The target is an EthD family reductase from Nitrososphaerota.

Target sequence: MIKLMYILKRREGMSREEFREYWLKNHAPIVLKMPKLRKYVVNVSSGDSEFDGVAELWFDTADDMNTALKSEEGRAVVKDAGNFVSKAYVLTVEEHSLL

Starting antibody Fv, numbered sequentially along each chain: VH: QVQLVQSGAEVKKPGSSVKVSCKASGGTFSKMVIGWVRQAPGQGLEWVGSVSAGSGTTNYARKFQGRVTITADKSSNIAYMELTSLRFEDTAVYYCAREGDSYYDDDDYDEGDFIDVWGQGTTVTVSS VL: QSALTQPPSASGSPGQSVTISCTGTYNETDLILFVSWYQQHAGKVPKLMIFEDDIRPSGVPDRFSGSKSGNTASLTVSGLQAEDEADYYCSSRDYLQKRFVFGGGTKLTVL

Co-folded model of the target and the binder:
């Protein structure tokens, strides 16, 4: 299983409340339409931080991830991000659960 | 088949303005995103900005913010780019372009991923 | 903002393969870029050769191919012909800043 992480900064002029509301109300429904997406977790910063949130997306394989990202739905996700995100950093990670 | 035909060459003085037109035919103009790309002599391609012909939403390159206005007239199928406070370095060929998206060429599209149709170019020369 | 860096020149002999790189800045945006490639002969308008990293429009010869790995896109021209001598530009949209960006261009010379 492959995990994709996006570390996000909100758009200039957007409050933290507006960022959270847009992400959960407007952006997340778009993300949920991506093919082959197994799990999606939205992490909104709970306090003062340089970063406003972290998106976590799980796929079965790297091929599935690439197919999802190149799909019509994946393109819609990327294009919508510009409405609430000013900067994003991406990691593809190997997840290790230690509980 | 979409075609973009631009207005003719212009010679302008520093400090003046230029307005270049781009007439679209073949297709549904209100579903197009019309971009503008310039090329100074011996230089590369430089994106200036775009307009969604349907919504009127604009995006401008930071370098041109405050000096450029891009508009679309749905009644005539013409997009315009107006560049003000002209400088010698604004001498270039200005292309209008359709910004395409293989998945999002329907109504709510304000920006494209690539340029699939180019106008013939309009030479703007800024000289005293 | 984001810049796309290309080598200023590339060259090859007829029949060889040439690869032109296009490297993006990750510092301002880490969203997936959908790179396109344009060919421009001297005095002509640009022509779309590749879009969405690796898709050829109808009418583009299959000796032109695109790829992308990490933050670097590549255009490969195989079976090089004299007519391939042109300037080549990569481009992508910065979806966070809502701006279309071109690389600086690569002059391909066929020796």
């Amino acid at each position: 299983m492959i995990k994709l992480m996006y570390i996000l900064k909100r758009r200039e002029g957007m409050s933290r409340e507006e960022f959270r509301e847009y992400w959960l109300k407007n952006h997340a429904p778009i993300v949920l339409k991506m093919p082959k997406l197994r799990k999606y977790v939205v992490n909104v910063s709970s306090g003062d931080s340089e970063f406003d949130g972290v998106a976590e997306l799980w796929f079965d394989t790297a091929d599935d991830m690439n197919t999802a990202l190149k799909s019509e739905e994946g393109r819609a996700v990327v294009k919508d991000a510009g409405n609430f995100v000013s900067k994003a950093y991406v990691l593809t990670v190997e997840e290790h659960s230690l509980l | 088949q979409v075609q973009l035909v631009q207005s003719g060459a212009e010679v302008k003085k520093p400090g003046s303005s230029v307005k270049v037109s781009c007439k679209a035919s073949g297709g549904t103009f209100s579903k197009m995103v019309i971009g503008w790309v310039r090329q100074a002599p011996g230089q590369g391609l430089e994106w200036v900005g775009s307009v969604s012909a349907g919504s009127g939403t604009t995006n401008y390159a930071r370098k041109f913010q405050g000096r450029v206005t891009i508009t679309a007239d749905k009644s005539s199928n013409i997009a315009y780019m107006e560049l003000t406070s002209l400088r010698f370095e604004d001498t270039a060929v200005y292309y209008c372009a359709r910004e395409g998206d293989s998945y999002y060429d329907d109504d709510d599209y304000d920006e494209g991923d690539f340029i699939d149709v180019w106008g013939q170019g309009t030479t703007v020369t800024v000289s005293s | 903002q984001s810049a796309l860096t290309q080598p200023p020149s590339a060259s090859g002999s007829p029949g060889q393969s040439v690869t032109i790189s296009c490297t993006g800045t990750y510092n301002e945006t880490d969203l997936i870029l959908f790179v396109s490639w344009y060919q421009q002969h001297a005095g002509k308008v640009p022509k779309l050769m590749i879009f969405e990293d690796d898709i050829r429009p109808s009418g583009v010869p299959d000796r032109f191919s695109g790829s992308k790995s990490g933050n670097t896109a590549s255009l490969t021209v195989s079976g090089l012909q004299a007519e391939d001598e042109a300037d080549y530009y990569c481009s992508s949209r910065d979806y966070l800043q809502k701006r279309f960006v071109f690389g600086g261009g690569t002059k391909l010379t066929v020796l």

Nothing here was tested at the bench; all structures and effects on binding are model predictions.

## Mutant 1

The swaps are heavy-chain Tyr103→Phe/Tyr104→Pro/light-chain Ile32→Phe. Both tyrosines, in CDR-H3, lie against the target's helical Glu72 and Arg75, and Tyr104 hydrogen-bonds to the Glu72 backbone. Ile32, in CDR-L1, touches target Leu69.

The predicted effect on binding is positive, and this mutant becomes the baseline. Phe103 keeps its partners and adds target Ser71, while Pro104 and Phe32 make no lasting contact. Arg75 trades light-chain Glu52 for heavy-chain Asp106 as a salt-bridge partner. Proline may stiffen the loop, but no swap can be credited alone.

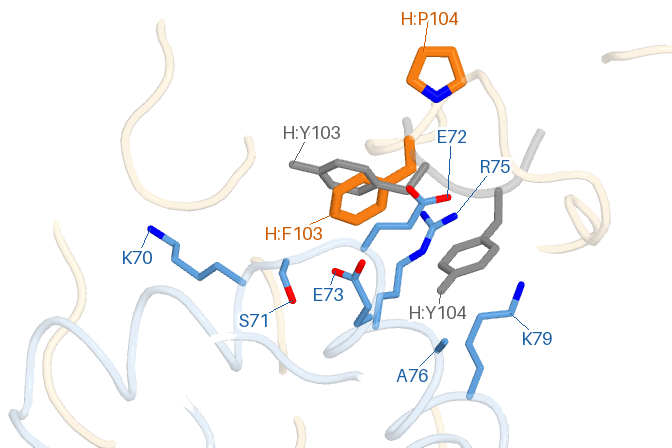
Heavy-chain Tyr103→Phe/Tyr104→Pro near target Ser71, Glu72 and Arg75, with old side chains gray, new ones orange and target residues blue. Dashes in these pictures mark polar contacts in a single prediction; the text counts only contacts that most of the models share.

## Mutant 2

The swaps are light-chain Asp30→Glu/Leu96→Arg. Asp30 grazes target Val90, and Leu96, in CDR-L3, rests on target Ala81, Val85 and Lys87.

Our model suggests that the pair greatly hinders recognition of the target. No reliable complex emerges. Arginine may be unsuited to a largely nonpolar patch bordered by a lysine.

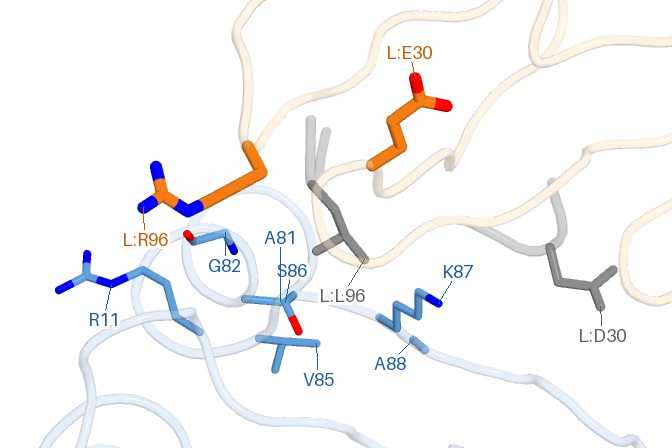
Light-chain Asp30→Glu/Leu96→Arg with target Ala81, Val85 and Lys87.

## Mutant 3

Light-chain Asp30→Glu/Asp53→Met/Leu96→Arg repeats those swaps and replaces a CDR-L2 aspartate that pairs with target Lys70.

This binder is predicted to be a far weaker hit than the baseline. Its placement is again uncertain. Methionine cannot form a salt bridge, but the other swaps already do great harm without it.

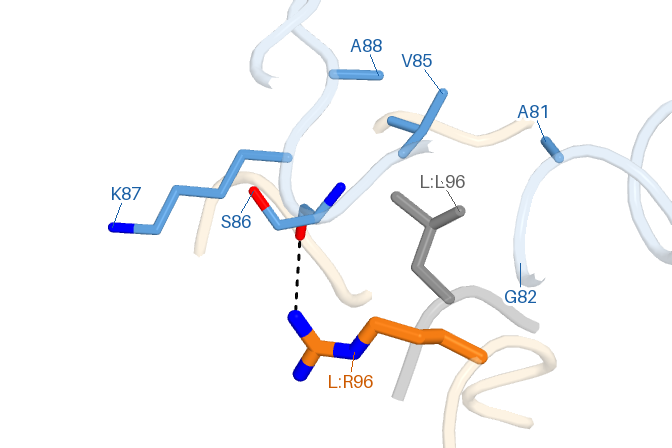
Light-chain Leu96→Arg with target Ala81, Val85 and Lys87.

## Mutant 4

The swaps are heavy-chain Asp101→Val/light-chain Asp30→Ser. Asp101 now forms a salt bridge with target Arg75, while Asp30 only brushes target Val90.

The model has the pair probably binding the target more tightly, and it becomes the baseline. Val101 scarcely reaches Arg75, Ser30 has no stable partner, and the heavy-chain Asp106 bridge to Arg75 disappears. These losses do not explain the gain, though thinning out crowded acidic loops may help.

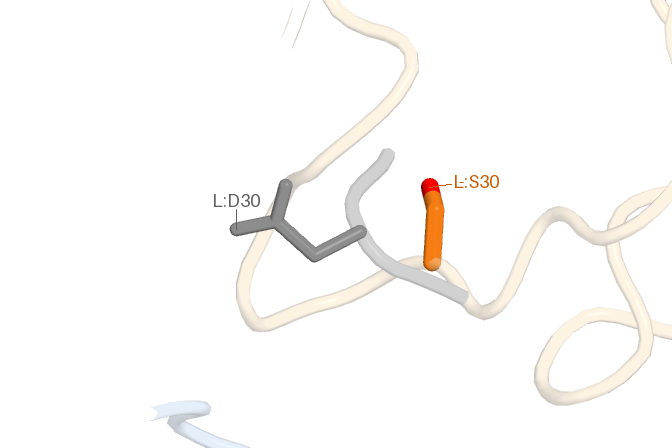
Light-chain Asp30→Ser, with the old binder overlaid on the new pose and no target residue near enough to draw.

## Mutant 5

The swaps are heavy-chain Val101→Asp/light-chain Ile55→Glu. Val101 skims target Arg75, and Ile55, in CDR-L2, has no regular partner.

Once they are made, the binder is expected to grip more loosely than the baseline. Asp101 regains its bridge to Arg75, and Glu55 finds no partner. The cost of shedding water from added charges may outweigh the restored bridge.

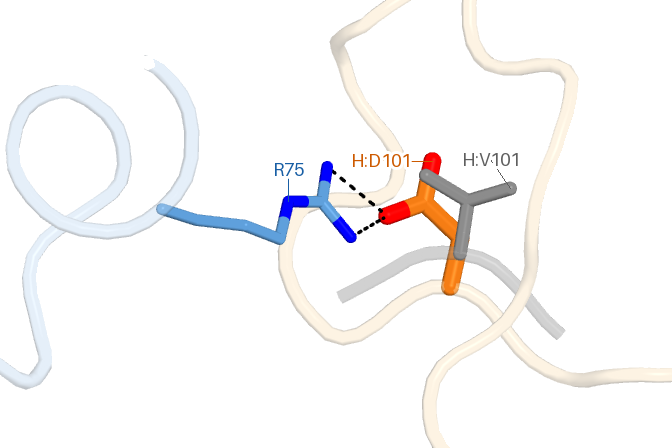
Heavy-chain Val101→Asp beside target Arg75.

## Mutant 6

The swaps are heavy-chain Asp110→Leu/light-chain Tyr95→Phe. Asp110 just reaches target Lys79. Tyr95, in CDR-L3, lies on target Val78 and Lys79 and hydrogen-bonds to Arg75.

The computed effect on binding is positive, making this the baseline. Leu110 remains peripheral, and Phe95 keeps the packing without the hydrogen bond. Heavy-chain Asp107 and Glu111 gain salt bridges to Arg75 and Lys79, respectively. Removing an acid and a hydroxyl may let the remaining acids settle against this basic helix.

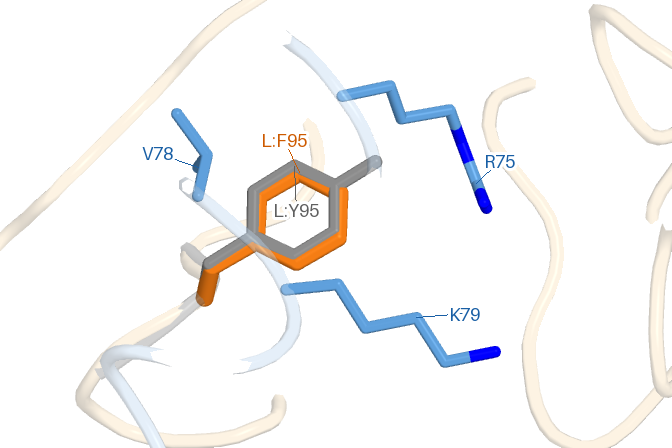
Light-chain Tyr95→Phe with target Arg75, Val78 and Lys79.

## Mutant 7

The swaps are light-chain Ile55→Glu/Phe95→Tyr. Ile55 makes no consistent contact, while Phe95 covers target Val78 and Lys79.

Our model suggests that they strongly hinder recognition. Glu55 pairs with target Lys70, and Tyr95 packs as before, but heavy-chain Asp107, Asp108 and Glu111 lose their bridges to Arg75 and Lys79. Pairing at Lys70 apparently cannot compensate.

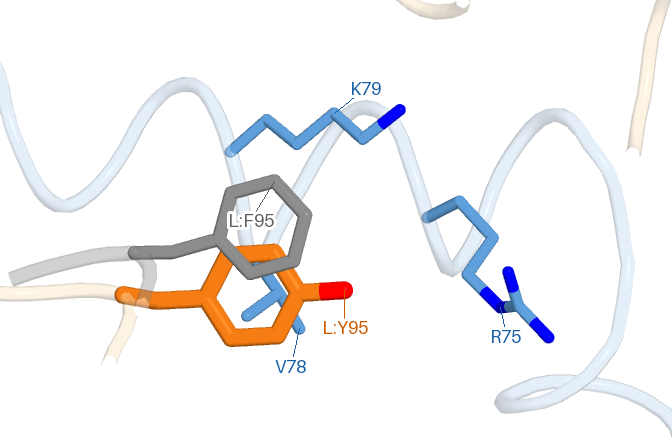
Light-chain Phe95→Tyr with target Arg75, Val78 and Lys79.

## Mutant 8

The swaps are light-chain Thr29→Asn/Ile55→Glu. Thr29, in CDR-L1, leans on Lys87 in a target strand, and Ile55 has no settled partner.

This binder is a much weaker predicted hit than the baseline. Glu55 again reaches target Lys70, but Asn29 only grazes Ser86 and Lys87. Heavy-chain Phe103 and Asp107 both lose target Arg75, suggesting that light-chain changes can unsettle CDR-H3.

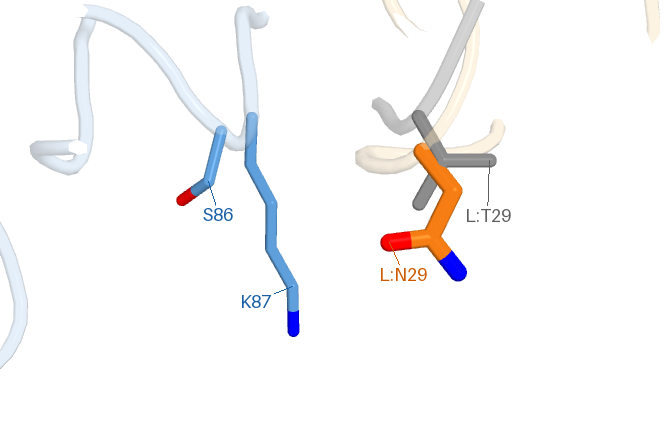
Light-chain Thr29→Asn near target Ser86 and Lys87.

## Mutant 9

The swaps are heavy-chain Val101→Asp/light-chain Thr29→Asn. Val101 has no steady contact in this baseline, while Thr29 touches target Lys87.

By prediction, they probably leave the binder binding far less tightly. Asp101 finds no partner, Asn29 hardly meets Lys87, and heavy-chain Asp107 and Asp108 lose their salt bridges. Another acid may disturb the already negative CDR-H3.

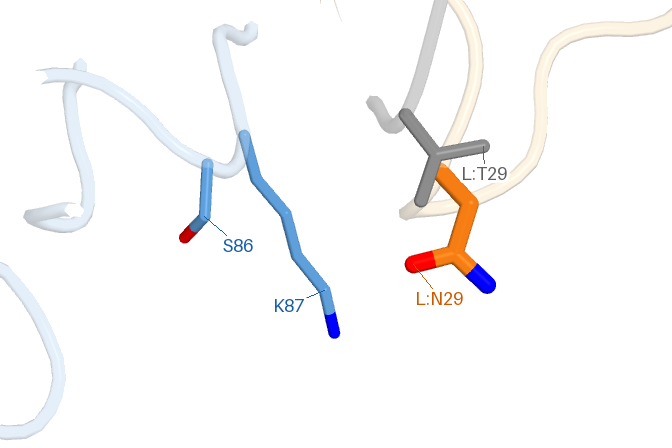
Light-chain Thr29→Asn with target Ser86 and Lys87.

## Mutant 10

Heavy-chain Val101→Asp/light-chain Thr29→Asn/Phe95→Tyr repeats that pair and adds a hydroxyl to the ring lying on target Val78 and Lys79.

With these made, the binder is expected to grip far more loosely than the baseline. Asn29 and Tyr95 hydrogen-bond to target Lys87 and Arg75, respectively, while Asp101 stays unpaired. The new bonds seem a poor exchange for the lost bridges of heavy-chain Asp107 and Glu111.

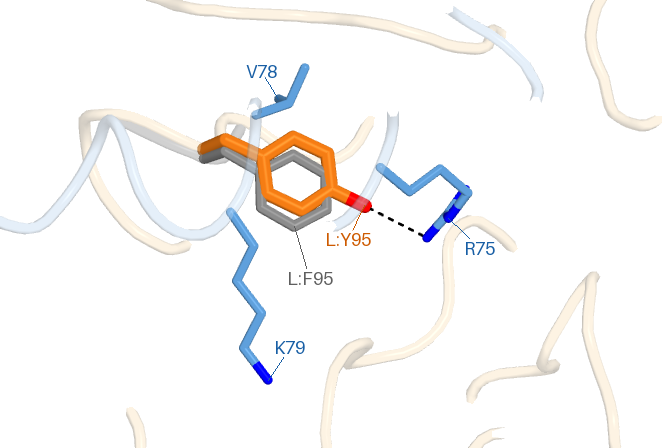
Light-chain Phe95→Tyr beside target Arg75, Val78 and Lys79.

## Mutant 11

Heavy-chain Val101→Asp/light-chain Phe95→Tyr changes the unengaged valine and the ring on target Val78 and Lys79, leaving light-chain Thr29 alone.

The predicted effect on binding is strongly negative. Tyr95 keeps its packing and Asp101 pairs with target Arg75, but heavy-chain Asp107 and Asp108 lose their bridges. Which acid serves Arg75 appears to matter.

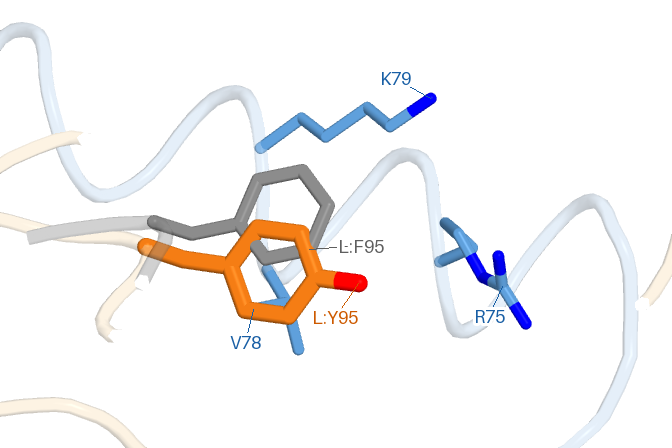
Light-chain Phe95→Tyr near target Arg75, Val78 and Lys79.

## Mutant 12

The swaps are heavy-chain Asp113→Trp/light-chain Phe95→Gly. Asp113, in CDR-H3, presses against target Arg75 and forms a salt bridge with it. Phe95 covers target Val78 and Lys79.

Our model suggests that the pair severely hinders recognition. It yields no dependable pose. Tryptophan replaces a matched charge with bulk, and glycine removes the packing ring, so either could be responsible.

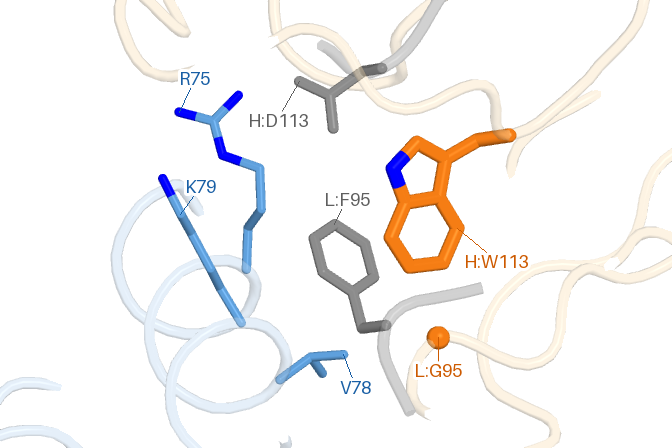
Heavy-chain Asp113→Trp/light-chain Phe95→Gly with target Arg75, Val78 and Lys79.

## Mutant 13

Light-chain Thr29→Asn/Ile55→Glu/Phe95→Tyr alters the threonine on target Lys87, the unpartnered isoleucine and the ring on target Val78 and Lys79.

This binder is predicted to be a weaker hit than the baseline. Asn29 hydrogen-bonds to Lys87, Glu55 pairs with target Lys70, and Tyr95 keeps its packing, but heavy-chain Asp107 and Asp108 lose their bridges. The drop is smaller than in mutants 7 and 8, so the effects do not simply add. Extra packing by heavy-chain Leu110 and light-chain Phe34 may cushion it.

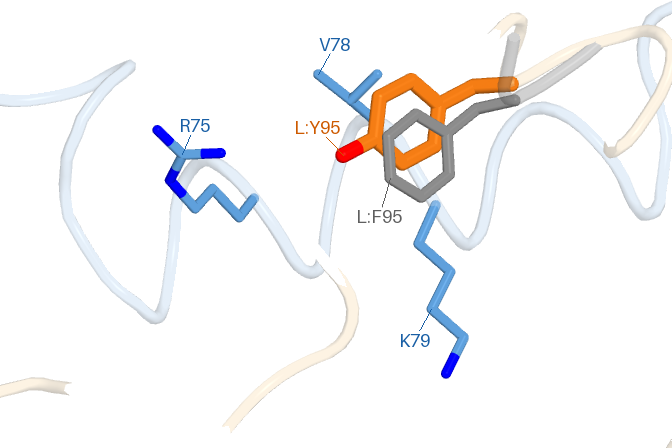
Light-chain Phe95→Tyr alongside target Arg75, Val78 and Lys79.

## Mutant 14

The swaps are light-chain Arg93→Tyr/Phe95→Tyr, both in CDR-L3. Arg93 has no persistent target contact, whereas Phe95 rests on target Val78 and Lys79.

The model indicates that the binder probably binds much less tightly. Tyr93 stays unengaged, and Tyr95 hydrogen-bonds to target Arg75 but leaves Lys79. Heavy-chain Asp107 and Asp108 again lose their bridges. Every return to Tyr95 has lost ground, which suggests a preference for phenylalanine, although the swap never comes alone.

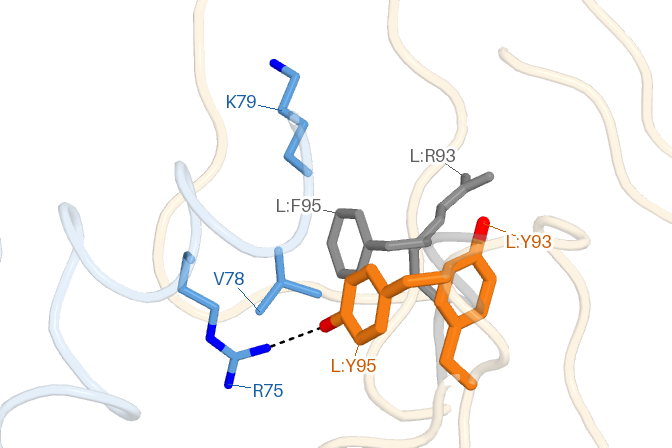
Light-chain Arg93→Tyr/Phe95→Tyr with target Arg75, Val78 and Lys79.

## Mutant 15

The swaps are heavy-chain Leu110→Trp/light-chain Lys98→Tyr. Leu110 brushes target Lys79, and Lys98, in CDR-L3, skims target Gly82 and Asn83.

Once both are made, the binder is expected to grip far more loosely than the baseline. The model cannot place it with confidence. These edge positions may lack room for aromatic rings, though the slight original contacts offer little explanation.

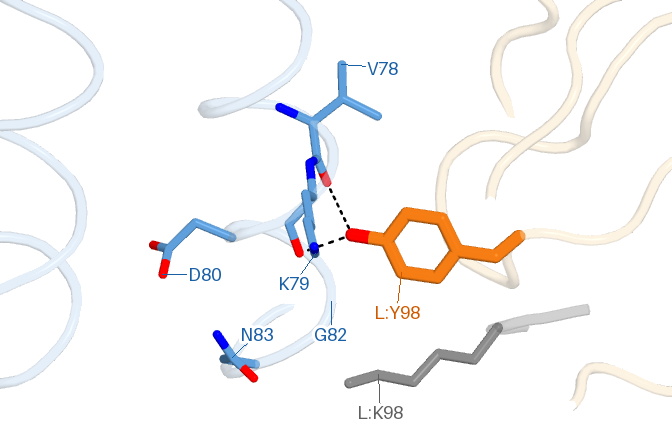
Light-chain Lys98→Tyr near target Gly82 and Asn83.

## Mutant 16

The swaps are light-chain Leu31→Met/Phe34→His, both in CDR-L1. Leu31 sits against target Val78, and Phe34 against target Lys70.

The computed effect on binding is strongly negative. No trustworthy pose results. Flexible methionine may fit less snugly than leucine, and polar histidine may cover the lysine's hydrocarbon stem less well than phenylalanine.

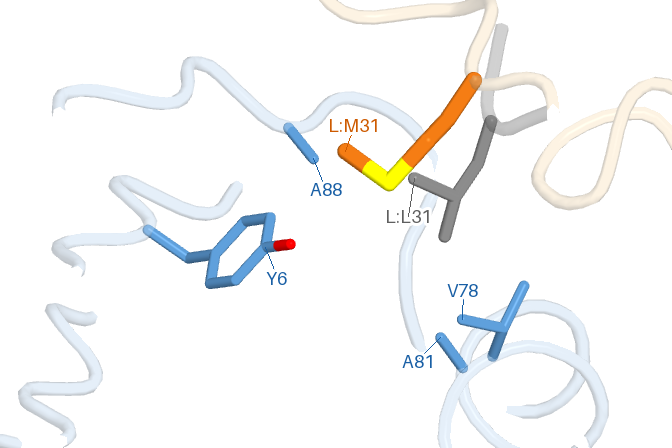
Light-chain Leu31→Met overlaid on the baseline's pose, with target Tyr6, Val78, Ala81 and Ala88.

## Mutant 17

The swaps are heavy-chain Glu111→Asp/light-chain Arg93→Tyr. Glu111 lies along target Lys79 and pairs with its charge, while Arg93 makes no steady target contact.

Our model suggests that they greatly hinder recognition. Asp111 gives up Lys79 for a backbone hydrogen bond with target Arg75, Tyr93 remains unengaged, and heavy-chain Asp107 loses its bridge. Aspartate may be too short, but Tyr93 could also alter the shape of its loop.

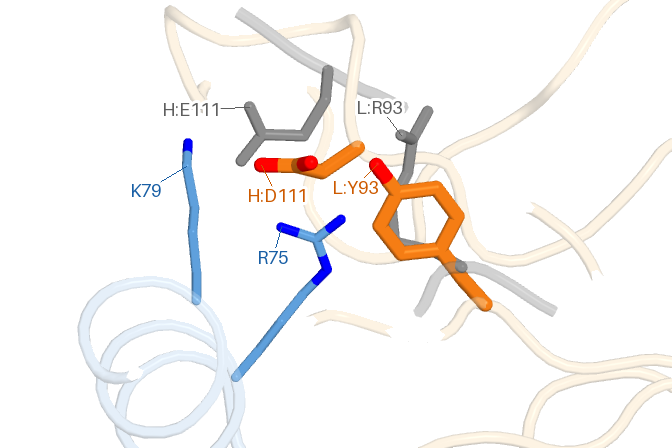
Heavy-chain Glu111→Asp/light-chain Arg93→Tyr with target Arg75 and Lys79.

## What the target wants

The best design is mutant 6, which carries heavy-chain Asp101→Val/Tyr103→Phe/Tyr104→Pro/Asp110→Leu and light-chain Asp30→Ser/Ile32→Phe/Tyr95→Phe. It is predicted to bind far better than the starting antibody, with a confidently modelled interface.

Final sequence: VH: QVQLVQSGAEVKKPGSSVKVSCKASGGTFSKMVIGWVRQAPGQGLEWVGSVSAGSGTTNYARKFQGRVTITADKSSNIAYMELTSLRFEDTAVYYCAREGVSFPDDDDYLEGDFIDVWGQGTTVTVSS VL: QSALTQPPSASGSPGQSVTISCTGTYNETSLFLFVSWYQQHAGKVPKLMIFEDDIRPSGVPDRFSGSKSGNTASLTVSGLQAEDEADYYCSSRDFLQKRFVFGGGTKLTVL

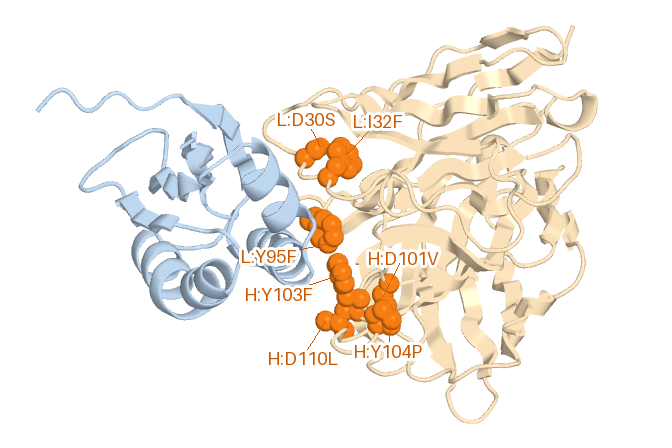
The final complex, with the target pale blue, the binder pale orange and side chains that differ from the start as orange spheres.

The predictions favor well-placed acids against the target's basic helical face. Heavy-chain Asp107 and Asp113 pair with Arg75, heavy-chain Asp108 and Glu111 with Lys79, and light-chain Asp53 with Lys70.

Around these, they favor nonpolar packing: heavy-chain Phe103 on target Ser71, Glu72 and Arg75, light-chain Phe95 on Val78 and Lys79, and light-chain Leu31, Leu33, Phe34 and Leu96 on Val78, Arg75, Lys70 and Val85, respectively. Light-chain Tyr26 and Glu28 hydrogen-bond to the backbone of the target strand at Ala88 and Val90, while light-chain Thr29 rests on Lys87.

Because the swaps come in groups, the warnings are inferences. The predictions disfavor extra acids at heavy-chain 101 and light-chain 55, a shorter acid at heavy-chain 111, and tryptophan at heavy-chain 110 or 113. On the light chain, they disfavor tyrosine or glycine at 95, arginine at 96, asparagine at 29 and tyrosine at 93 or 98. Above all, they favor keeping the CDR-H3 salt bridges to Arg75 and Lys79 over gaining an isolated polar contact elsewhere.